# Reading a minibinder's interface with a CHY zinc finger protein

Our target is a CHY zinc finger protein from Fructobacillus, possibly a single domain of it: MSCVTMNKRFFGAKQVAMVGLDIGITGTCAHYHSDVDIAGLRCSRCEEYFACYQCHDALEDHHFVPMAKNSAEPAVLCGRCGQELTYQEYKTGACLNCLAPFNPRCEIHEDRYFC

Our starting design is a minibinder of 92 residues: SAQKRAIGQLIRNLLRDINNADARGADRHSREFLRVLGGDIKYVRAAIRVVKRLLKIARERANSRDGRRIVRLIEDFIRELERLLRELEAAN

In silico complex, binder last:
């Protein structure tokens, strides 16, 4: 990527999109950019992955709508490899395709992303 | 890599075993997990983190004899992984 500002980036062989402000190569954003901030979160209204709820709320005309915890639908996008995961798979703490760890501190905001 | 994918599939299988109270499946999958990990210290560390989260899930779901057996199997598995990690760290 050669653009300094990146609001949309594609991940993995299936080219799954993540939306946000200044999306990094691993799915980091302007708000969260540690080595473990690699998870895209799916807004159930938009049906798109966002780097974080703040990115979503800055770009959309509504607040992030959480995904149901018991849904069989993918809810998380791994920014390292593009694997889509359900909430239950994400809750194991690592991507089940590439084994990259997810930020354990994301539990603080879990209510914003899952219901 | 094939090893990473096999590890990911074993985690998925253990999660399914927990959800279904399949103690025989959990025993088989945890033994295979050890075999696939081999001596890869990074994967052993990752496995310990993930399996500890699986233990938390298993404890929340342990409302049958088989569910409680799965908890004990996972506790034993963690002890084996921690022993393996100590051996690998001592070898380096």
């Amino acid at each position: 990527m050669s653009c300094v500002t990146m609001n949309k980036r594609f991940f993995g062989a299936k080219q799954v999109a993540m939306v946000g402000l200044d999306i990094g190569i691993t799915g980091t954003c302007a708000h969260y950019h540690s080595d473990v901030d690699i998870a895209g979160l799916r807004c159930s209204r938009c049906e798109e992955y966002f780097a974080c709820y703040q990115c979503h709320d800055a770009l959309e005309d509504h607040h992030f709508v959480p995904m149901a915890k018991n849904s069989a639908e993918p809810a998380v996008l791994c920014g390292r490899c593009g694997q889509e995961l359900t909430y239950q798979e994400y809750k194991t703490g690592a991507c089940l395709n590439c084994l990259a760890p997810f930020n354990p501190r994301c539990e603080i905001h879990e209510d914003r992303y899952f219901c | 890599s094939a090893q990473k994918r096999a590890i990911g599939q074993l985690i998925r299988n253990l999660l399914r075993d927990i959800n279904n109270a399949d103690a025989r499946g959990a025993d088989r999958h945890s033994r295979e997990f050890l075999r696939v990990l081999g001596g890869d210290i990074k994967y052993v560390r990752a496995a310990i983190r993930v399996v500890k989260r699986l233990l938390k899930i298993a404890r929340e779901r342990a409302n049958s004899r088989d569910g409680r057996r799965i908890v004990r199997l996972i506790e034993d598995f963690i002890r084996e992984l921690e022993r393996l990690l100590r051996e690998l760290e001592a070898a380096n």

Let's begin with the site. The target offers a strand from Q83 to L85, a helical stretch carrying Q88, E89, K91 and T92, and then a loop with G93, A94, L96, N97, C98 and L99.

The binder meets this surface with its first and third helices. On helix 1, K4 lies against the target's C98 and L99, I7 against L99, I11 against T92 and L96, and L15 against Q88. The binder's R12 rests on L96 and forms a salt bridge with E89. From helix 3, Y43 meets the target's L99, while R53 reaches K91, T92, G93 and E107.

Everything you will see, structures and binding outcomes alike, is a computational estimate, and none of it has been measured. Each step mutates the best design so far, which we call the baseline, and is compared with it.

## Step 1: V50H

We start on helix 3, where the binder's V50 only grazes the target's T92 and A94, and put in histidine. The variant comes out far behind in the prediction, with no reliable bound arrangement. A polar ring may be a poor fit for this space, and we keep the starting design.

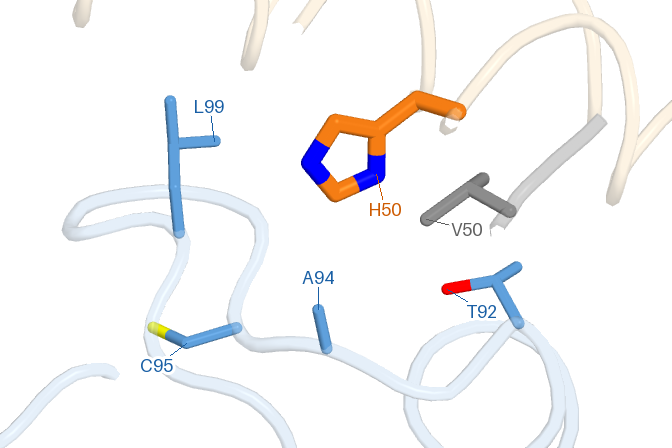
V50H beside the target's T92, A94 and L99, with the old side chain in gray, the new one in orange and target residues in blue. In every panel, a dashed line is a polar contact in that particular model; the discussion ignores those that don't recur across predictions.

## Step 2: V50Y

Now the same valine, lightly touching the target's T92 and A94, becomes tyrosine. The modelled interface deteriorates sharply, and there are no dependable contacts to inspect. Histidine and tyrosine both bring rigid rings, so a shortage of room is a plausible common cause.

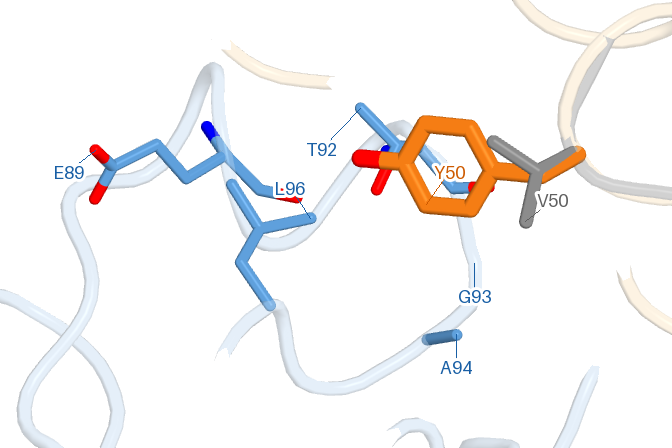
V50Y laid onto the earlier design's pose, near the target's T92, G93, A94 and L96.

## Step 3: R12Y and R53D

Here two binder arginines change. R12, which pairs with the target's E89 and lies on L96, becomes tyrosine. R53, which hydrogen-bonds to the K91 backbone, touches T92 and G93 and pairs with E107, becomes aspartate.

In the prediction, this pair falls far behind, and its placement is uncertain. Removing positive charge beside target glutamates probably hurts, and aspartate could repel E107, but we cannot divide the blame.

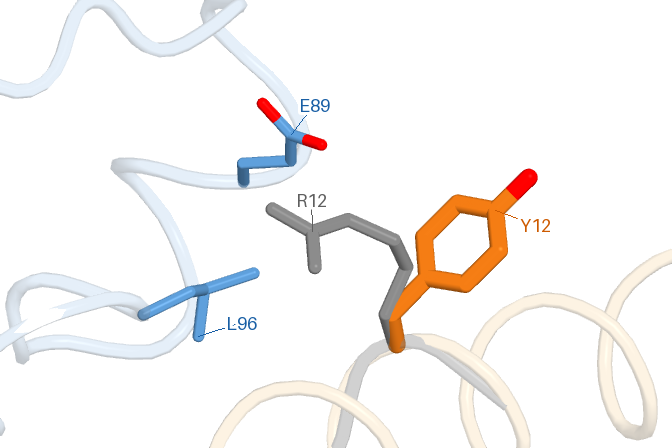
R12Y laid onto the earlier design's pose, with the target's E89 and L96.

## Step 4: V50I

Back to the binder's V50, at the edge of contact with the target's T92 and A94. This time it becomes isoleucine, and the design comes out ahead in the prediction. I50 settles against A94. One extra carbon seems enough to close a small gap, without the bulk of a ring. V50I joins the baseline.

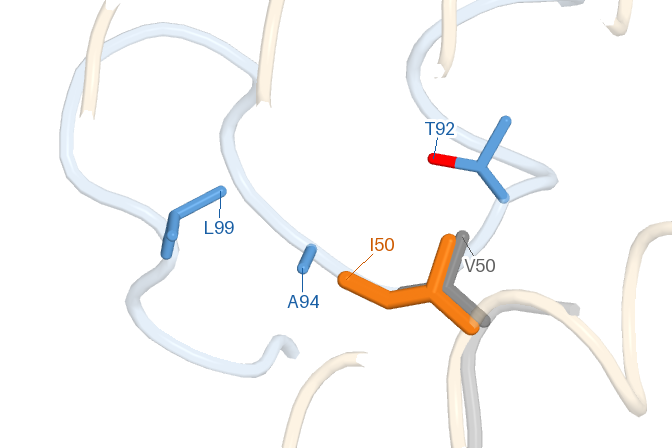
V50I with the target's T92, A94 and L99.

## Step 5: L15Q

On helix 1, L15 now lies against the target's Q88 and E89. What happens with glutamine there? The modelled interface deteriorates badly, leaving no trustworthy pose. Remember that polar side chains have nonpolar carbon stems. Leucine probably covers those stems better than an amide can, and we retain it.

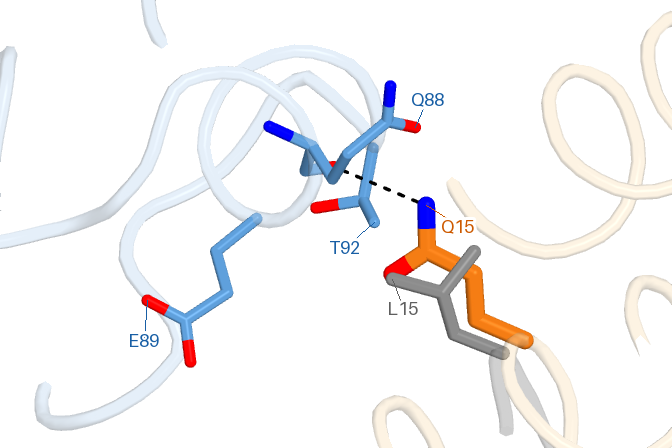
L15Q with the target's Q88, E89 and T92.

## Step 6: G8L

The binder's G8, also on helix 1, just brushes the target's L96 and L99. Changing it to leucine puts the design far behind in the prediction, and the binder cannot be placed with confidence. Glycine's lack of a side chain may be what lets the helix approach the target loop.

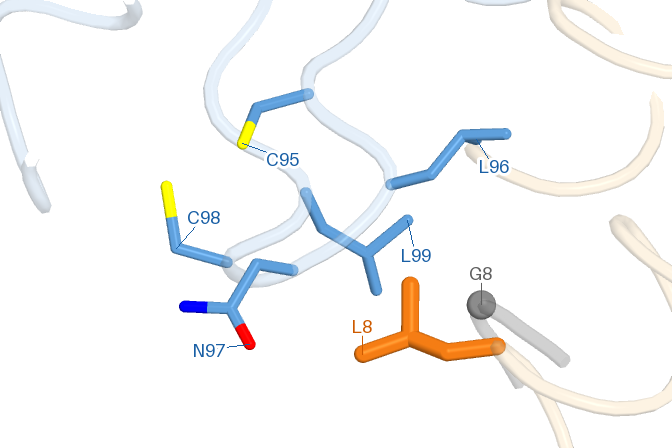
G8L beside the target loop from C95 to L99.

## Step 7: R49I

R49, on the binder's helix 3, has no consistent contact with the target. With isoleucine in its place, the modelled interface deteriorates greatly, and no convincing pose emerges. The contacts don't explain this. The cost might lie in the lost charge or in the stability of the binder's own helix.

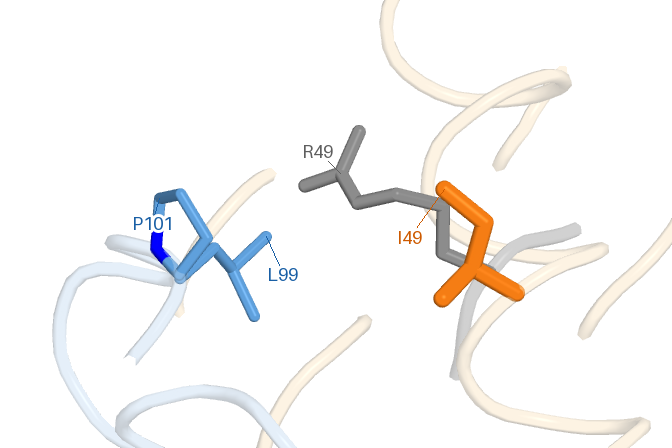
R49I with the target's L99 and P101.

## Step 8: I11P

Next, I11, which rests on the target's L96 from within helix 1, becomes proline. This variant lands far behind in the prediction, without a well-defined complex. Proline lacks the backbone hydrogen that a helix needs, so it likely distorts helix 1 while also removing a hydrophobic contact.

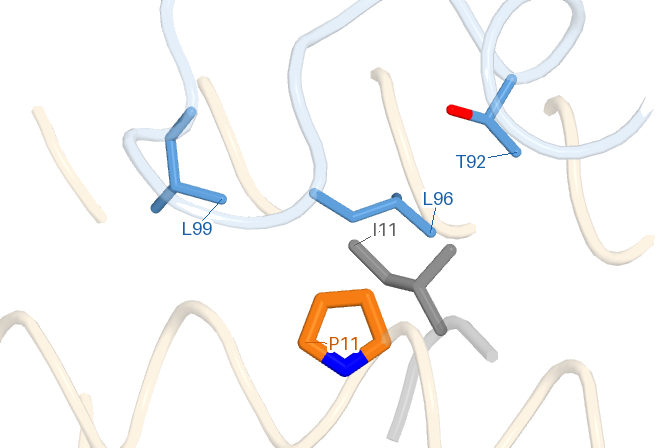
I11P with the target's T92, L96 and L99.

## Step 9: K4N

Near the start of helix 1, K4 leans on the target's C98. We replace it with asparagine, and the modelled interface improves. N4 lies against both C98 and L99 and hydrogen-bonds to the C98 backbone. A short amide appears to have a suitable reach for this part of the loop. We carry K4N forward alongside V50I.

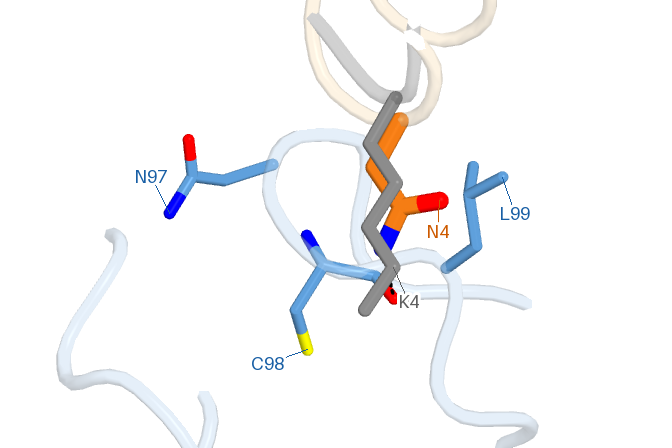
K4N with the target's N97, C98 and L99.

## Step 10: N4R and E82K

Now N4, with its hydrogen bond to the target's C98 and its contact with L99, becomes arginine. At the same time E82, on binder helix 4 and without a regular target partner, becomes lysine.

Together they come out behind in the prediction. R4 still touches C98 and L99, but its hydrogen bond goes to the N97 backbone, and K82 finds no lasting contact. The longer side chain may fit the loop less neatly, although the charge reversal could also contribute.

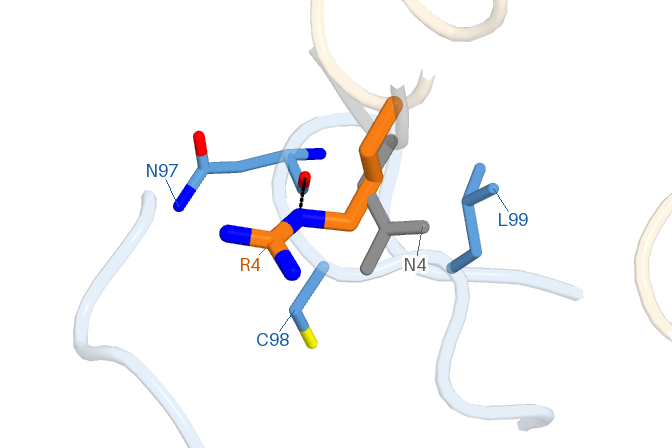
N4R with the target's N97, C98 and L99.

## Step 11: G8I and R61K

The binder's G8, skimming the target's L96 and L99, becomes isoleucine. On helix 3, R61, which hydrogen-bonds to the target's Q88, becomes lysine. The modelled interface deteriorates severely, and we have no reliable pose. Crowding at position 8 would agree with G8L, though we cannot exclude a cost from R61K.

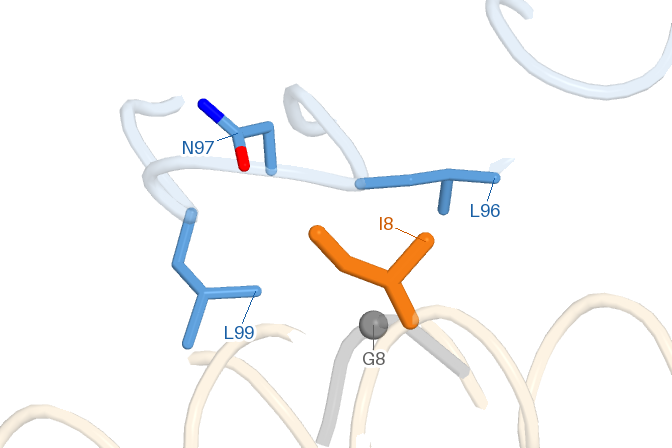
G8I with the target's L96, N97 and L99.

## Step 12: Q9E

One position along helix 1, Q9 makes only glancing contact with the target's L96. With glutamate there, the design comes out about level in the prediction. E9 has no persistent target contact, which suggests that this position is peripheral. The baseline keeps Q9.

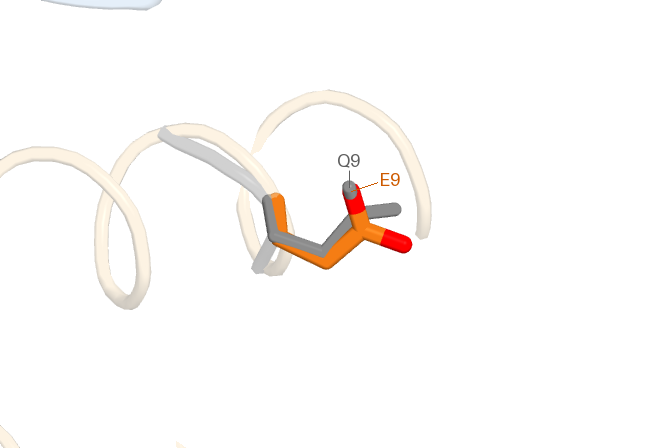
Q9E, with no target residue near enough to be drawn.

## Step 13: N4W and R12S

Both mutations here are on helix 1. Tryptophan replaces N4, which engages the target's C98 and L99, and serine replaces R12, the partner of E89 and L96. The prediction puts this design far behind, with its docking unresolved. Serine cannot keep the salt bridge, and tryptophan may be too large beside the loop, so either could be responsible.

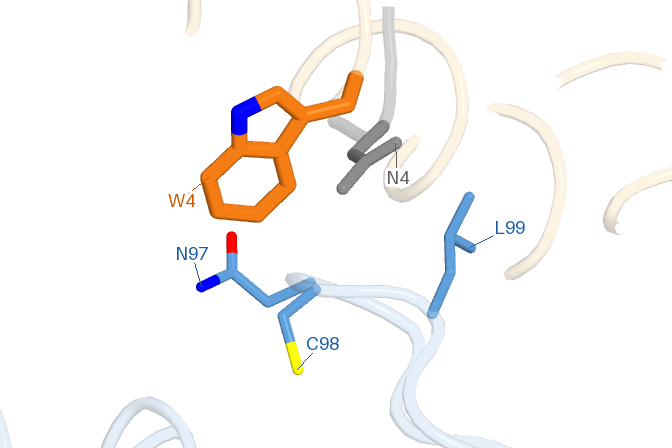
N4W with the target's N97, C98 and L99.

## Step 14: N4I

Let's change the binder's N4 alone. It touches the target's C98 and L99 and hydrogen-bonds to the C98 backbone, and now it becomes isoleucine.

The modelled interface deteriorates. I4 still lies against both residues, but its side chain cannot hydrogen-bond, and elsewhere the binder's Y43 loses contact with L99. This suggests that asparagine contributes more than simple packing, and it stays.

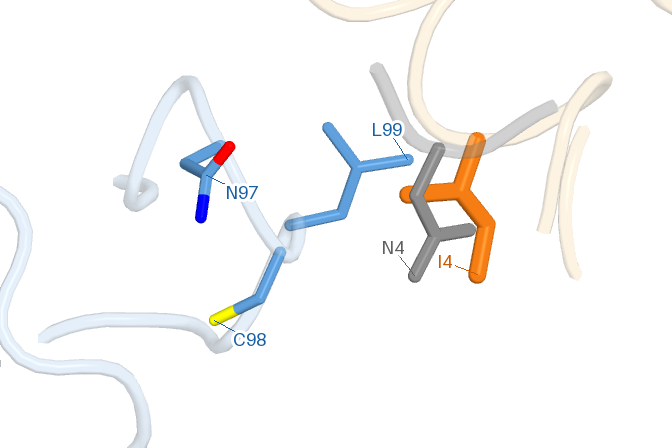
N4I with the target's N97, C98 and L99.

## Step 15: G8W and Y43L

Tryptophan replaces the binder's G8, in faint contact with the target's L96 and L99, while leucine replaces Y43, which meets L99 from helix 3. The pair comes out far behind in the prediction, with no credible bound pose. Y43L is not tested alone, but a clash at position 8 would fit all three larger residues tried there.

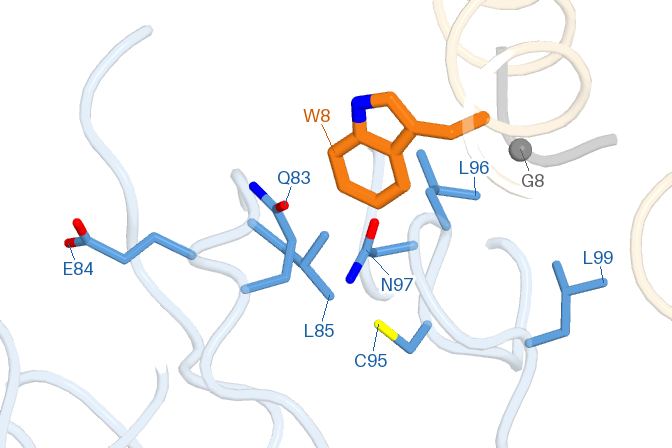
G8W with target residues including Q83, E84, L85, L96 and L99.

## Step 16: R49L

In the current baseline, the binder's R49 just reaches the target's P101. When it becomes leucine, the modelled interface deteriorates, and L49 makes no sustained target contact. So faint a contact hardly explains the loss. Since isoleucine also fares poorly, this position may prefer a charged or polar side chain.

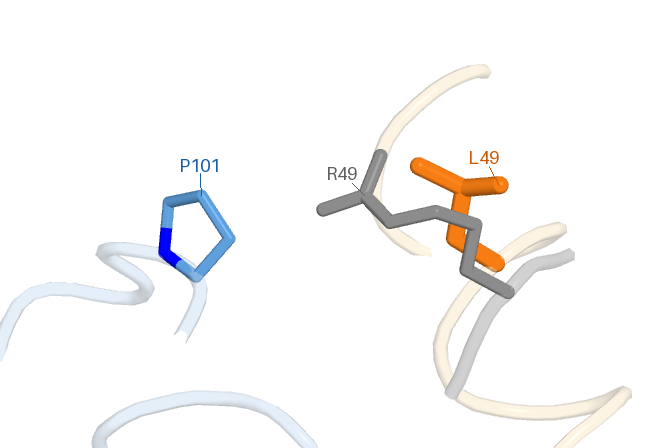
R49L with the target's P101.

## Step 17: Y43R and R53N

On helix 3, Y43, resting on the target's L99, becomes arginine, and R53 becomes asparagine. R53 touches the target's T92, pairs with E107 and hydrogen-bonds to the K91 backbone, while sitting close to that lysine's positive charge.

The design finishes roughly even with the baseline in the prediction. R43 has no regular target contact, while N53 lies against T92 and hydrogen-bonds to its backbone. A loss at one position may offset a gain at the other, or both may matter little. The baseline is unchanged.

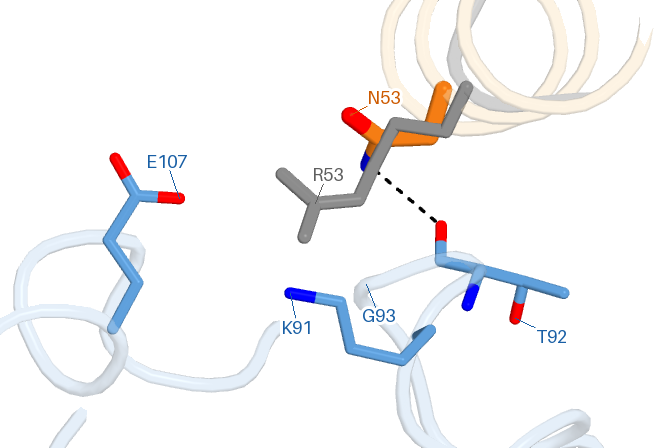
R53N with the target's K91, T92, G93 and E107.

## Step 18: R53N and L54V

Again asparagine replaces the binder's R53, with its contacts to the target's K91, T92 and E107. Its neighbour L54, which only brushes T92, becomes valine.

The modelled interface improves greatly. N53 rests on T92 and hydrogen-bonds to its backbone, giving up both the E107 salt bridge and the like-charge encounter with K91. V54 still only grazes T92. Notice, too, what happens on helix 1: R12 gains a hydrogen bond to the target's L96 backbone, L15 reaches T92, and N19 hydrogen-bonds to Q88.

Two shorter side chains may let the whole binder settle more snugly. Neither mutation is tested alone, so the credit goes to the pair, and both enter the baseline.

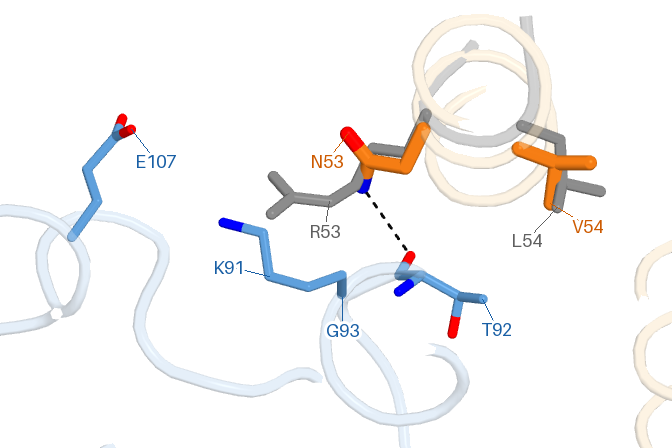
R53N and L54V with the target's K91, T92, G93 and E107.

## K4N, V50I, R53N and L54V together

The best design in this series carries these four mutations. It comes out far ahead of the start in the prediction, and its interface is modelled with confidence.

Here is its sequence: SAQNRAIGQLIRNLLRDINNADARGADRHSREFLRVLGGDIKYVRAAIRIVKNVLKIARERANSRDGRRIVRLIEDFIRELERLLRELEAAN

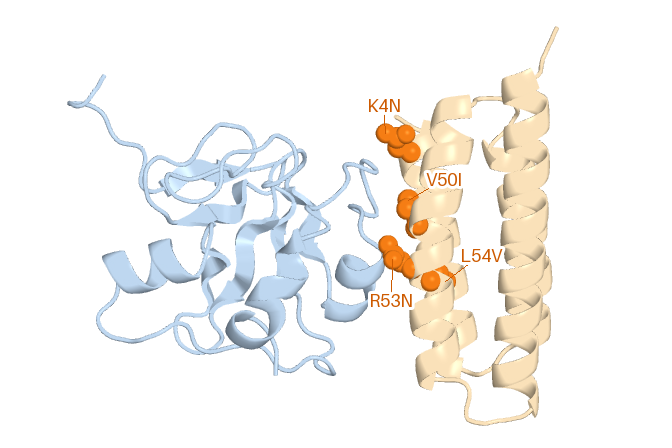
The whole final complex, with the target in pale blue, the binder in pale orange and the side chains changed by K4N, V50I, R53N and L54V as orange spheres.

So what does this target want from a binder? Along its loop, the predictions favor closely fitted hydrophobic side chains: the binder's I7 and Y43 on L99, I11 on L96, and I50 on A94. They also favor glycine at binder position 8, where there appears to be little room.

Along the target's helix, the favored design lays L15 across Q88, E89 and T92, and I57 against Q88 and K91. The binder's R12 supplies a positive charge for E89, and N19 an amide for Q88. Where target backbone is available, the predictions favor short hydrogen-bonding side chains: N4 for C98, and N53, in company with V54, for T92.

They argue against rings at binder position 50, bulk at 8, proline at 11, glutamine at 15, and aliphatic replacements at 4 or 49. Losing R12 also looks risky, though we only see that in paired mutations. Overall, the predictions favor compact, well-fitted side chains, with polar groups just long enough to meet the target's backbone.